# A nanobody against a NIPSNAP domain, side chain by side chain

Our target was a NIPSNAP domain-containing protein from Actinomycetes. The site lay along a run of helices and loops, together with the strands beside them.

The target sequence: MFYEIRTEHARPGRGAELARYLDETVIPLHREQGMQVVGSFTGAADTVVWIRRFEDDADRERILEAVHQDPRCAAPAAAVSALTSDPAATIRLVPTAGSALR

The binder was a 123-residue nanobody, starting from this sequence: QVQLVESGGGLVQPGGSLRLSCAASGFTFSSYSITWVRQAPGKGPEWIATISKDGKAYYDDSTKGRFTISRDNAKNTLYLQMTSLKPEDTALYYCAKPNKDYDDYTNLAGWYRGPGTQVTVSS

Numbering runs sequentially along each chain, without an antibody scheme. Every structure and every verdict on binding came from computation, with nothing measured. Each candidate was made from the best design so far, which I'll call the incumbent.

## CDR3 between strands and helices

We began with D104Y and T106E, and predicted binding stayed put. The binder's Asp104 had formed a salt bridge with the target's Arg6, close to the like charge of Glu8; tyrosine lay against target Pro87 instead. At 106, threonine had hydrogen-bonded to that arginine and touched target His30 and Trp50, whereas glutamate made a salt bridge to it. Perhaps one charge pair replaced the other. Neither swap was kept.

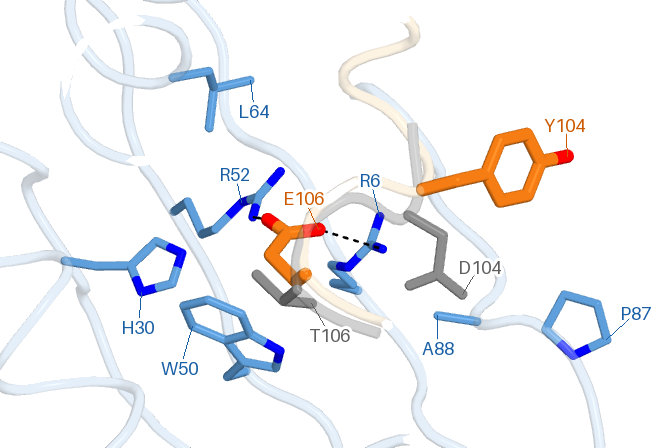
D104Y and T106E, with old side chains gray, new ones orange, and target residues including Arg6 and Pro87 blue. The close-ups each come from a single predicted structure, whose polar contacts are dashed; a bond that most other predictions lack is treated as absent in the text.

In the T106F and L108F variant, the modelled hold on the target was weaker. Phe106 reached a largely hydrophobic patch including target Val26, Val67 and Val80, but gave up the hydrogen bond to Arg6. Phe108 lost leucine's backbone bond to target Ala77, and the binder's Asn107 came away from target Val80 and Ser81. The added bulk may have unseated the loop, and the incumbent stood.

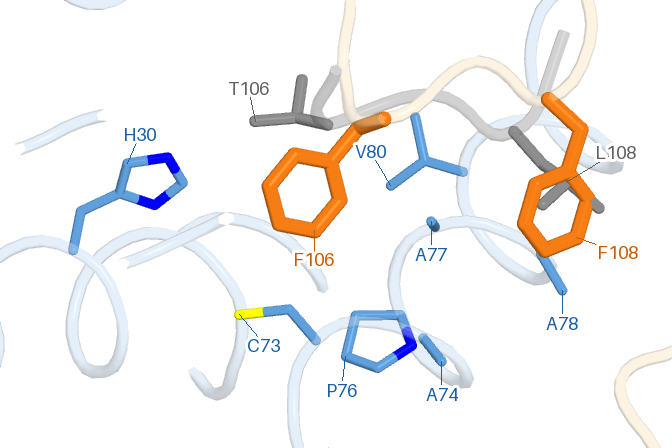
T106F and L108F among target His30, Cys73, Ala77 and Val80.

Carrying L108M, the binder was expected to be no different from the incumbent. Methionine preserved the backbone bond to target Ala77 and the packing against Ala77 and Ala78, while also reaching Ala74. Either aliphatic side chain seemed to suit these alanines, and leucine stayed.

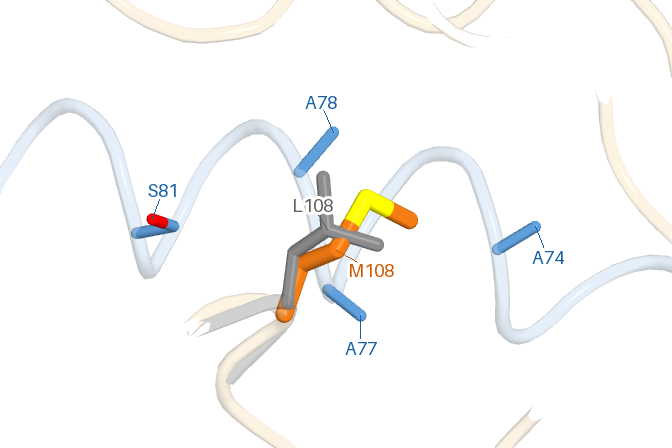
L108M beside target Ala74, Ala77 and Ala78.

## Around the target's Gln69 and Ser81

With S33L, in CDR1, computed binding held level. Serine had hydrogen-bonded to the backbone of target Gln69, and leucine simply rested against that residue. The binder's Tyr32 lost its own contact there, and its Asp103 lost a backbone bond to target Arg6. New packing may have offset these losses, but the swap was dropped.

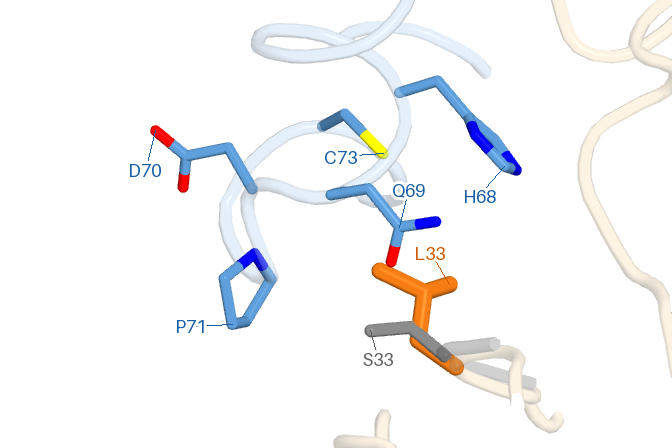
S33L near target Gln69, Asp70 and Pro71.

In the T35A variant, the predicted grip was unchanged. Threonine had sat against target Ala74, which the shorter alanine hardly reached. The binder's Tyr32 and Ser33 let go of target Gln69, while its Ser52 met target Pro71. Threonine's contact looked dispensable, though the incumbent retained it.

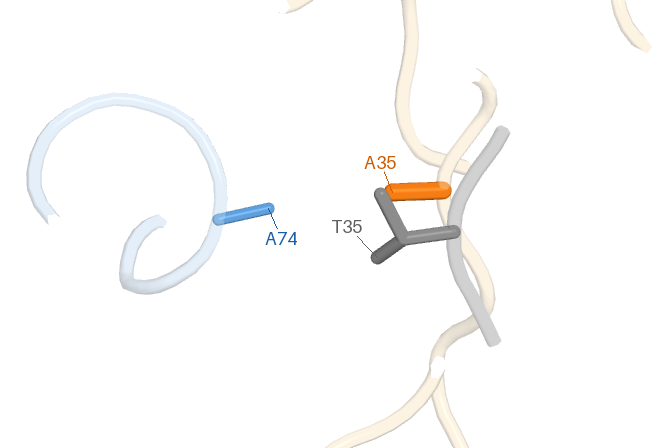
T35A opposite target Ala74.

Carrying S33F and A109R, the candidate was predicted to bind more strongly than the incumbent. Phe33 exchanged serine's hydrogen bond for a broad contact across target Gln69, Asp70, Pro71 and Cys73, the sort of surface a flat ring can cover. In CDR3, Ala109 had only grazed target Ser81; arginine hydrogen-bonded to that residue's backbone and to both backbone and side chain of Thr84, despite the target's positive Arg11 nearby. Either swap could have supplied the gain, and both went forward.

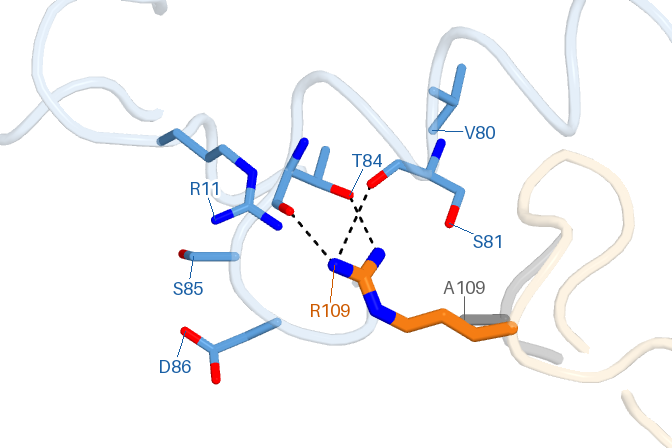
A109R with target Arg11, Ser81 and Thr84.

As for S52T, in CDR2, predicted binding did not move. Serine had scarcely met target Pro71, and threonine, with its extra methyl group, settled against it. That small addition apparently counted for little, so serine remained.

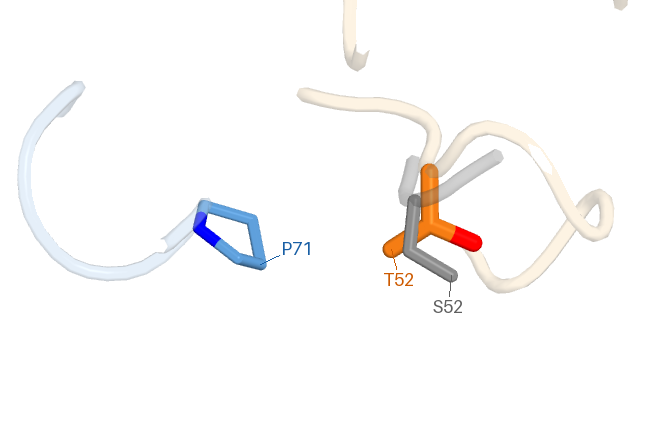
S52T next to target Pro71.

## The target's His68 and its neighbours

In the P98M and D104P variant, the computed hold weakened. Met98 touched target His68 much as proline had. Pro104, however, left target Arg6 for His68, and the binder's Asp103 switched its salt bridging from target Arg60 to Arg6 and Arg52. Moving a proline changes where a backbone is constrained, so the pair may have reshaped CDR3 unfavorably. Both were discarded.

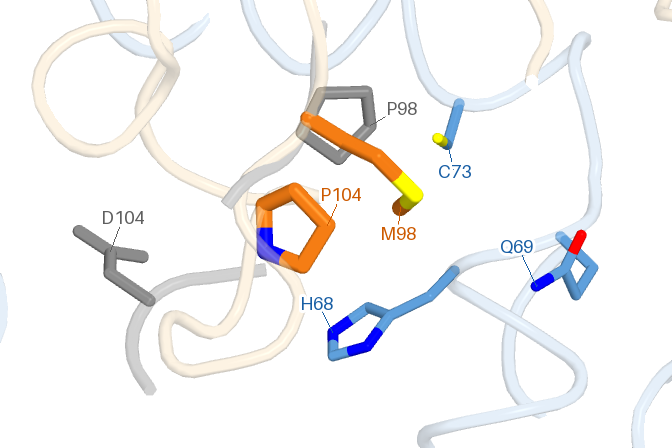
P98M and D104P near target His68, Gln69 and Cys73, with the old binder laid onto the new pose.

With Y105G and L108F aboard, the binder was modelled as the incumbent's equal. Tyr105 had leaned on target Leu64 and His68; glycine offered just a backbone hydrogen bond to the histidine. Phe108 kept the backbone bond to target Ala77 and shifted its packing there from Ala78. New salt bridges from the binder's Lys100 to target Glu61 and Glu65 may have compensated for the missing tyrosine. The incumbent stayed.

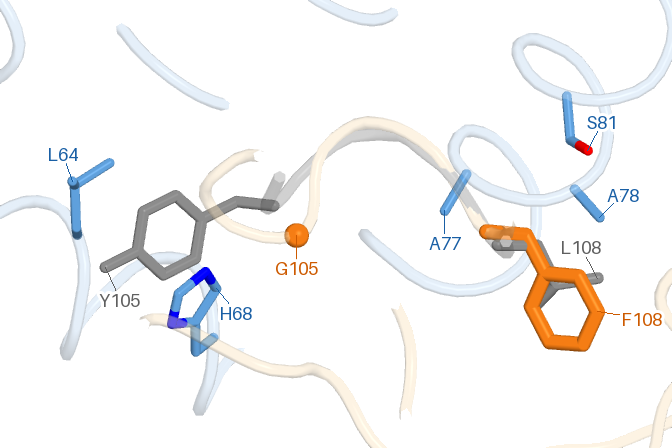
Y105G and L108F with target Leu64, His68, Ala77 and Ala78.

For S31Q, expected binding stayed where it was. Serine and glutamine alike only brushed target Gln69, so the longer side chain found no new partner and was not adopted.

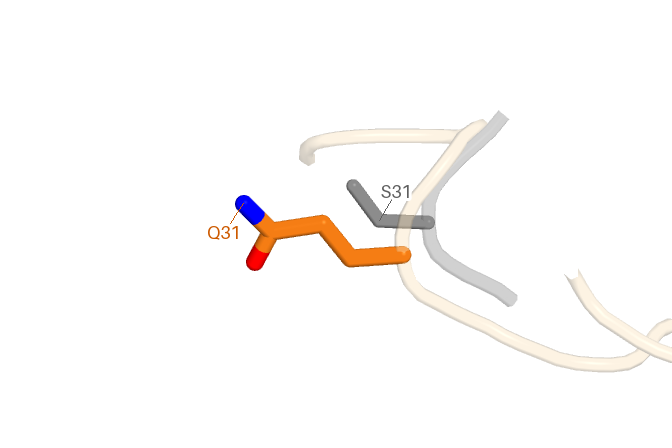
S31Q, with no target residue close enough to be drawn.

## From the target's Val80 to Ala88

In the S31A and R109E variant, the predicted hold was the same as before. Position 31 remained at the fringe of target Gln69. Glu109 lost arginine's hydrogen bonds to target Ser81 and Thr84, escaped the like-charge pairing with Arg11, and lay against Pro87. Meanwhile the binder's Leu108 moved its backbone bond from target Ala77 to Ser81. Tolerance of a charge reversal suggested that arginine was not essential, though neither swap was kept.

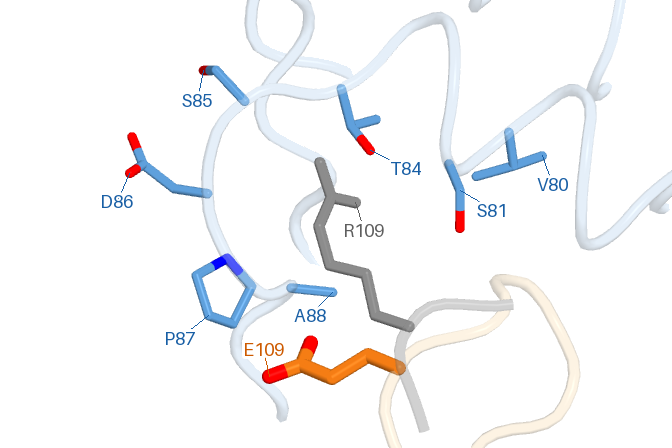
R109E along target Ser81, Thr84 and Pro87.

Carrying N107S, the binder was computed to be stronger than the incumbent. Serine touched target Val80 and Ser81 just as asparagine had, so the differences lay elsewhere. The binder's Asp103 gained a hydrogen bond to target Thr90, and its Asp104 settled against target Pro87 and Ala88, although bonds from positions 108 and 109 to the backbone of target Ala77 and Ser81 disappeared. A smaller side chain may have let the loop seat better. This candidate became the incumbent.

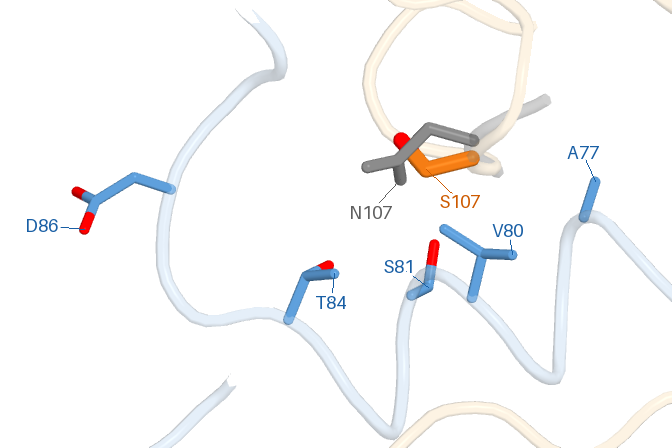
N107S beside target Val80, Ser81 and Thr84.

## CDR3 near the target's Arg6

With D104W, predicted binding went down. Aspartate had paired with target Arg6, touched Pro87 and Ala88, and hydrogen-bonded to the Ala88 backbone. Tryptophan abandoned all of that for target His68, which the binder's Lys100 no longer touched, and the binder's Tyr105 lost its bond to target His30. Like proline earlier, it seemed to draw this position toward a less favorable part of the site. Aspartate stayed.

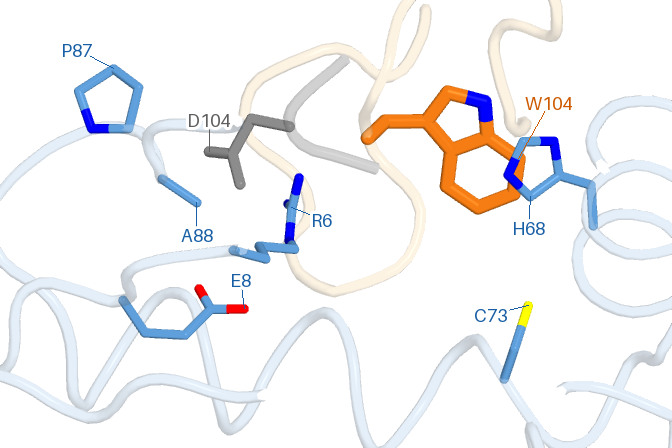
D104W with target Arg6, His68, Pro87 and Ala88.

In the Y105W variant, the modelled grip was unaltered. Tryptophan still covered target Leu64 and His68 but lacked tyrosine's hydrogen bonds to His30 and Arg52. Together with the glycine result, this suggested a forgiving position, however well connected tyrosine looked. The swap went no further.

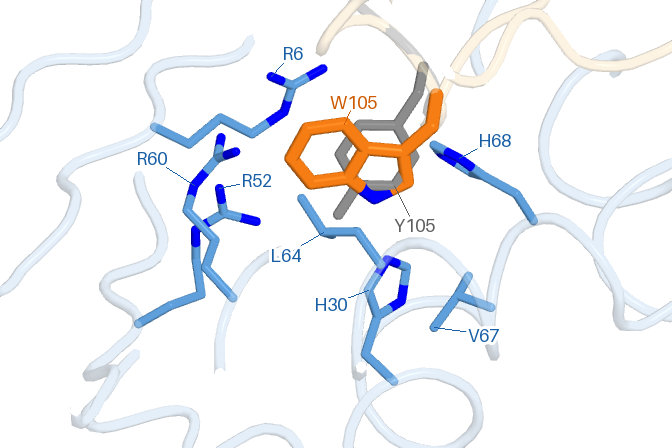
Y105W among target His30, Arg52, Leu64 and His68.

## Around the target's Val67 to Cys73

Carrying S31K and F33R, the binder was predicted to be far weaker than the incumbent. Position 31, previously peripheral, made a backbone hydrogen bond to target Gln69. Arg33 bonded to the backbone of target His68 and Asp70 but lost the ring's contacts with Pro71 and Cys73. The binder's Tyr32 also left target Gln69, and its Asp104 lost the salt bridge to target Arg6. Replacing nonpolar packing with a partly buried charge may have been costly, although neither swap was tested alone. Both were dropped.

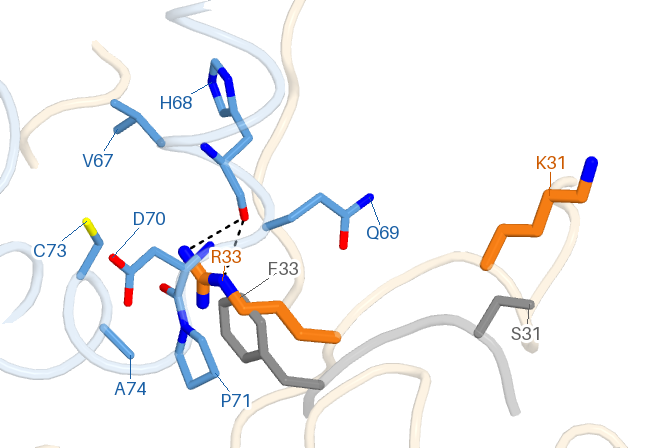
S31K and F33R facing target His68, Gln69, Asp70 and Pro71.

For F33S with T106F, computed binding fell. Ser33 recovered its bond to the backbone of target Gln69 at the expense of the ring's broad contact. Phe106 again entered the patch around target Val26, Val67 and Val80, surrendering threonine's hydrogen bonds to Arg6 and Glu8. Either loss could have been responsible, and the incumbent stood.

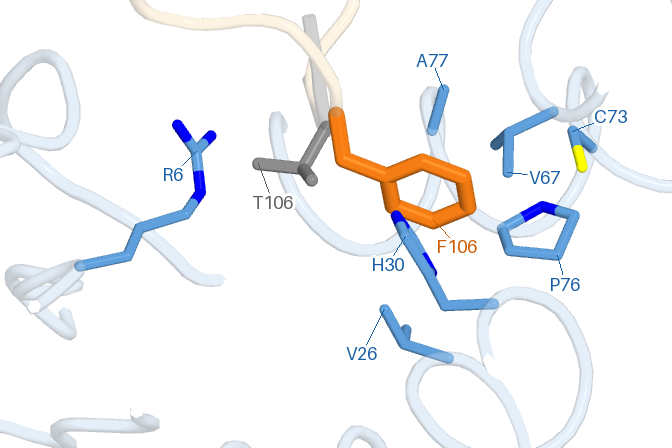
T106F with target Arg6, Val26, His30 and Val67.

In the Y32T and Y105V variant, the expected hold was unchanged. Tyr32 had rested on target Gln69, whereas threonine found no lasting partner. Of Tyr105's network, valine retained only the contact with target His68. The binder's Leu108 regained its backbone bond to target Ala77, but the contacts did not really explain why so much could go at no evident cost. Both tyrosines remained.

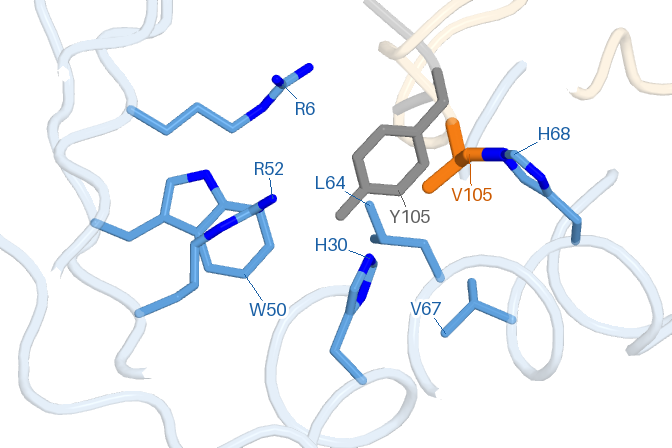
Y105V near target His30, Leu64 and His68.

Carrying Y58F, in CDR2, the binder was predicted to match the incumbent. Either ring lay against target Pro71, which suggested that the hydroxyl contributed little. Tyrosine was retained.

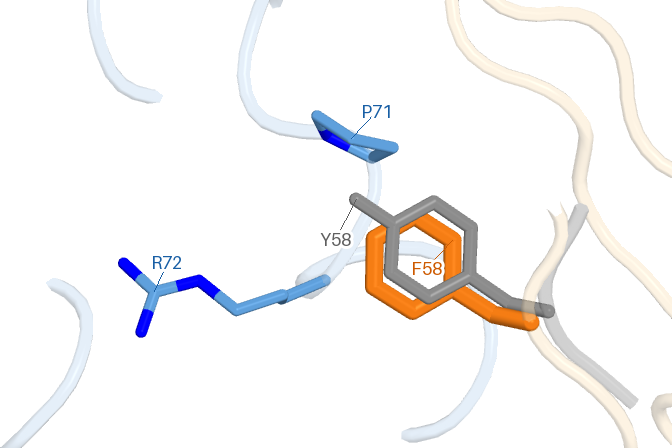
Y58F beside target Pro71 and Arg72.

With F33Y and Y102S, predicted binding went up. Tyr33 still covered target Gln69, Asp70 and Pro71, though no longer Cys73, and position 102 had no stable target contact before or after. The binder's Leu108 recovered its backbone bond to target Ala77, while its Asp104 lost both the salt bridge to target Arg6 and the unfavorable approach to Glu8. CDR3 may have resettled, but the contacts could not assign the gain to either swap. Both were kept.

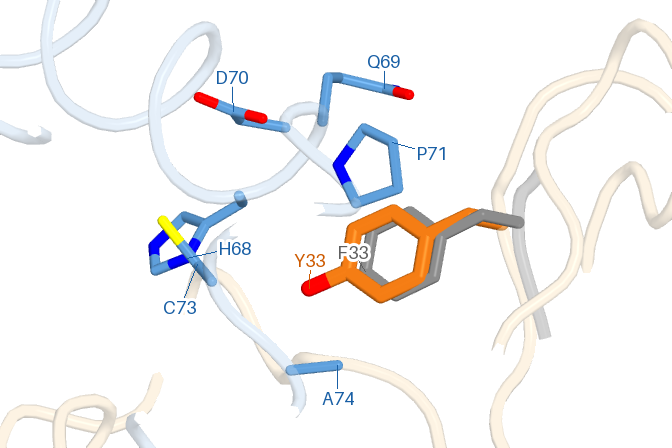
F33Y against target Gln69, Asp70 and Pro71.

## The whole interface

That candidate was the best overall, with predicted binding far better than the starting design's. It differed from the start by S33Y, Y102S, N107S and A109R.

Its sequence: QVQLVESGGGLVQPGGSLRLSCAASGFTFSSYYITWVRQAPGKGPEWIATISKDGKAYYDDSTKGRFTISRDNAKNTLYLQMTSLKPEDTALYYCAKPNKDSDDYTSLRGWYRGPGTQVTVSS

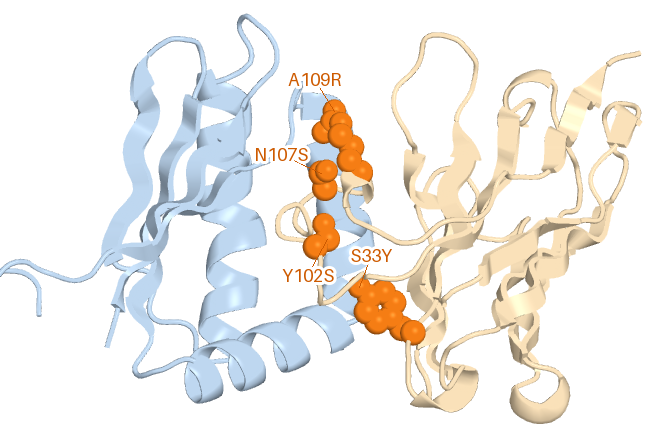
The final complex, with the target pale blue, the binder pale orange, and side chains that differ from the start as orange spheres.

So what did this target want? Over its Gln69 to Pro71 stretch, the predictions favored an aromatic ring at binder position 33, though that ring always arrived with another swap. Tyrosine or phenylalanine served equally at 58. The target's helical alanines were covered by the binder's Trp47 and Trp111, neither of which was varied, and by a hydrophobic residue at 108.

Within CDR3, the predictions favored a small serine at 107, the only gain traced to a single swap. They also favored a polar residue at 106 able to engage target Arg6, and a residue at 104 that stayed near target Arg6 or Pro87. In the best design, the binder's Asp103 tied the loop to the strands and its Arg109 bonded to target Thr84. Binder positions 105 and 109 nevertheless accepted very different side chains.

The predictions argued against tryptophan at 104 and, on the evidence of paired swaps only, against proline at 104, phenylalanine at 106 and especially positive charges at 31 and 33 together.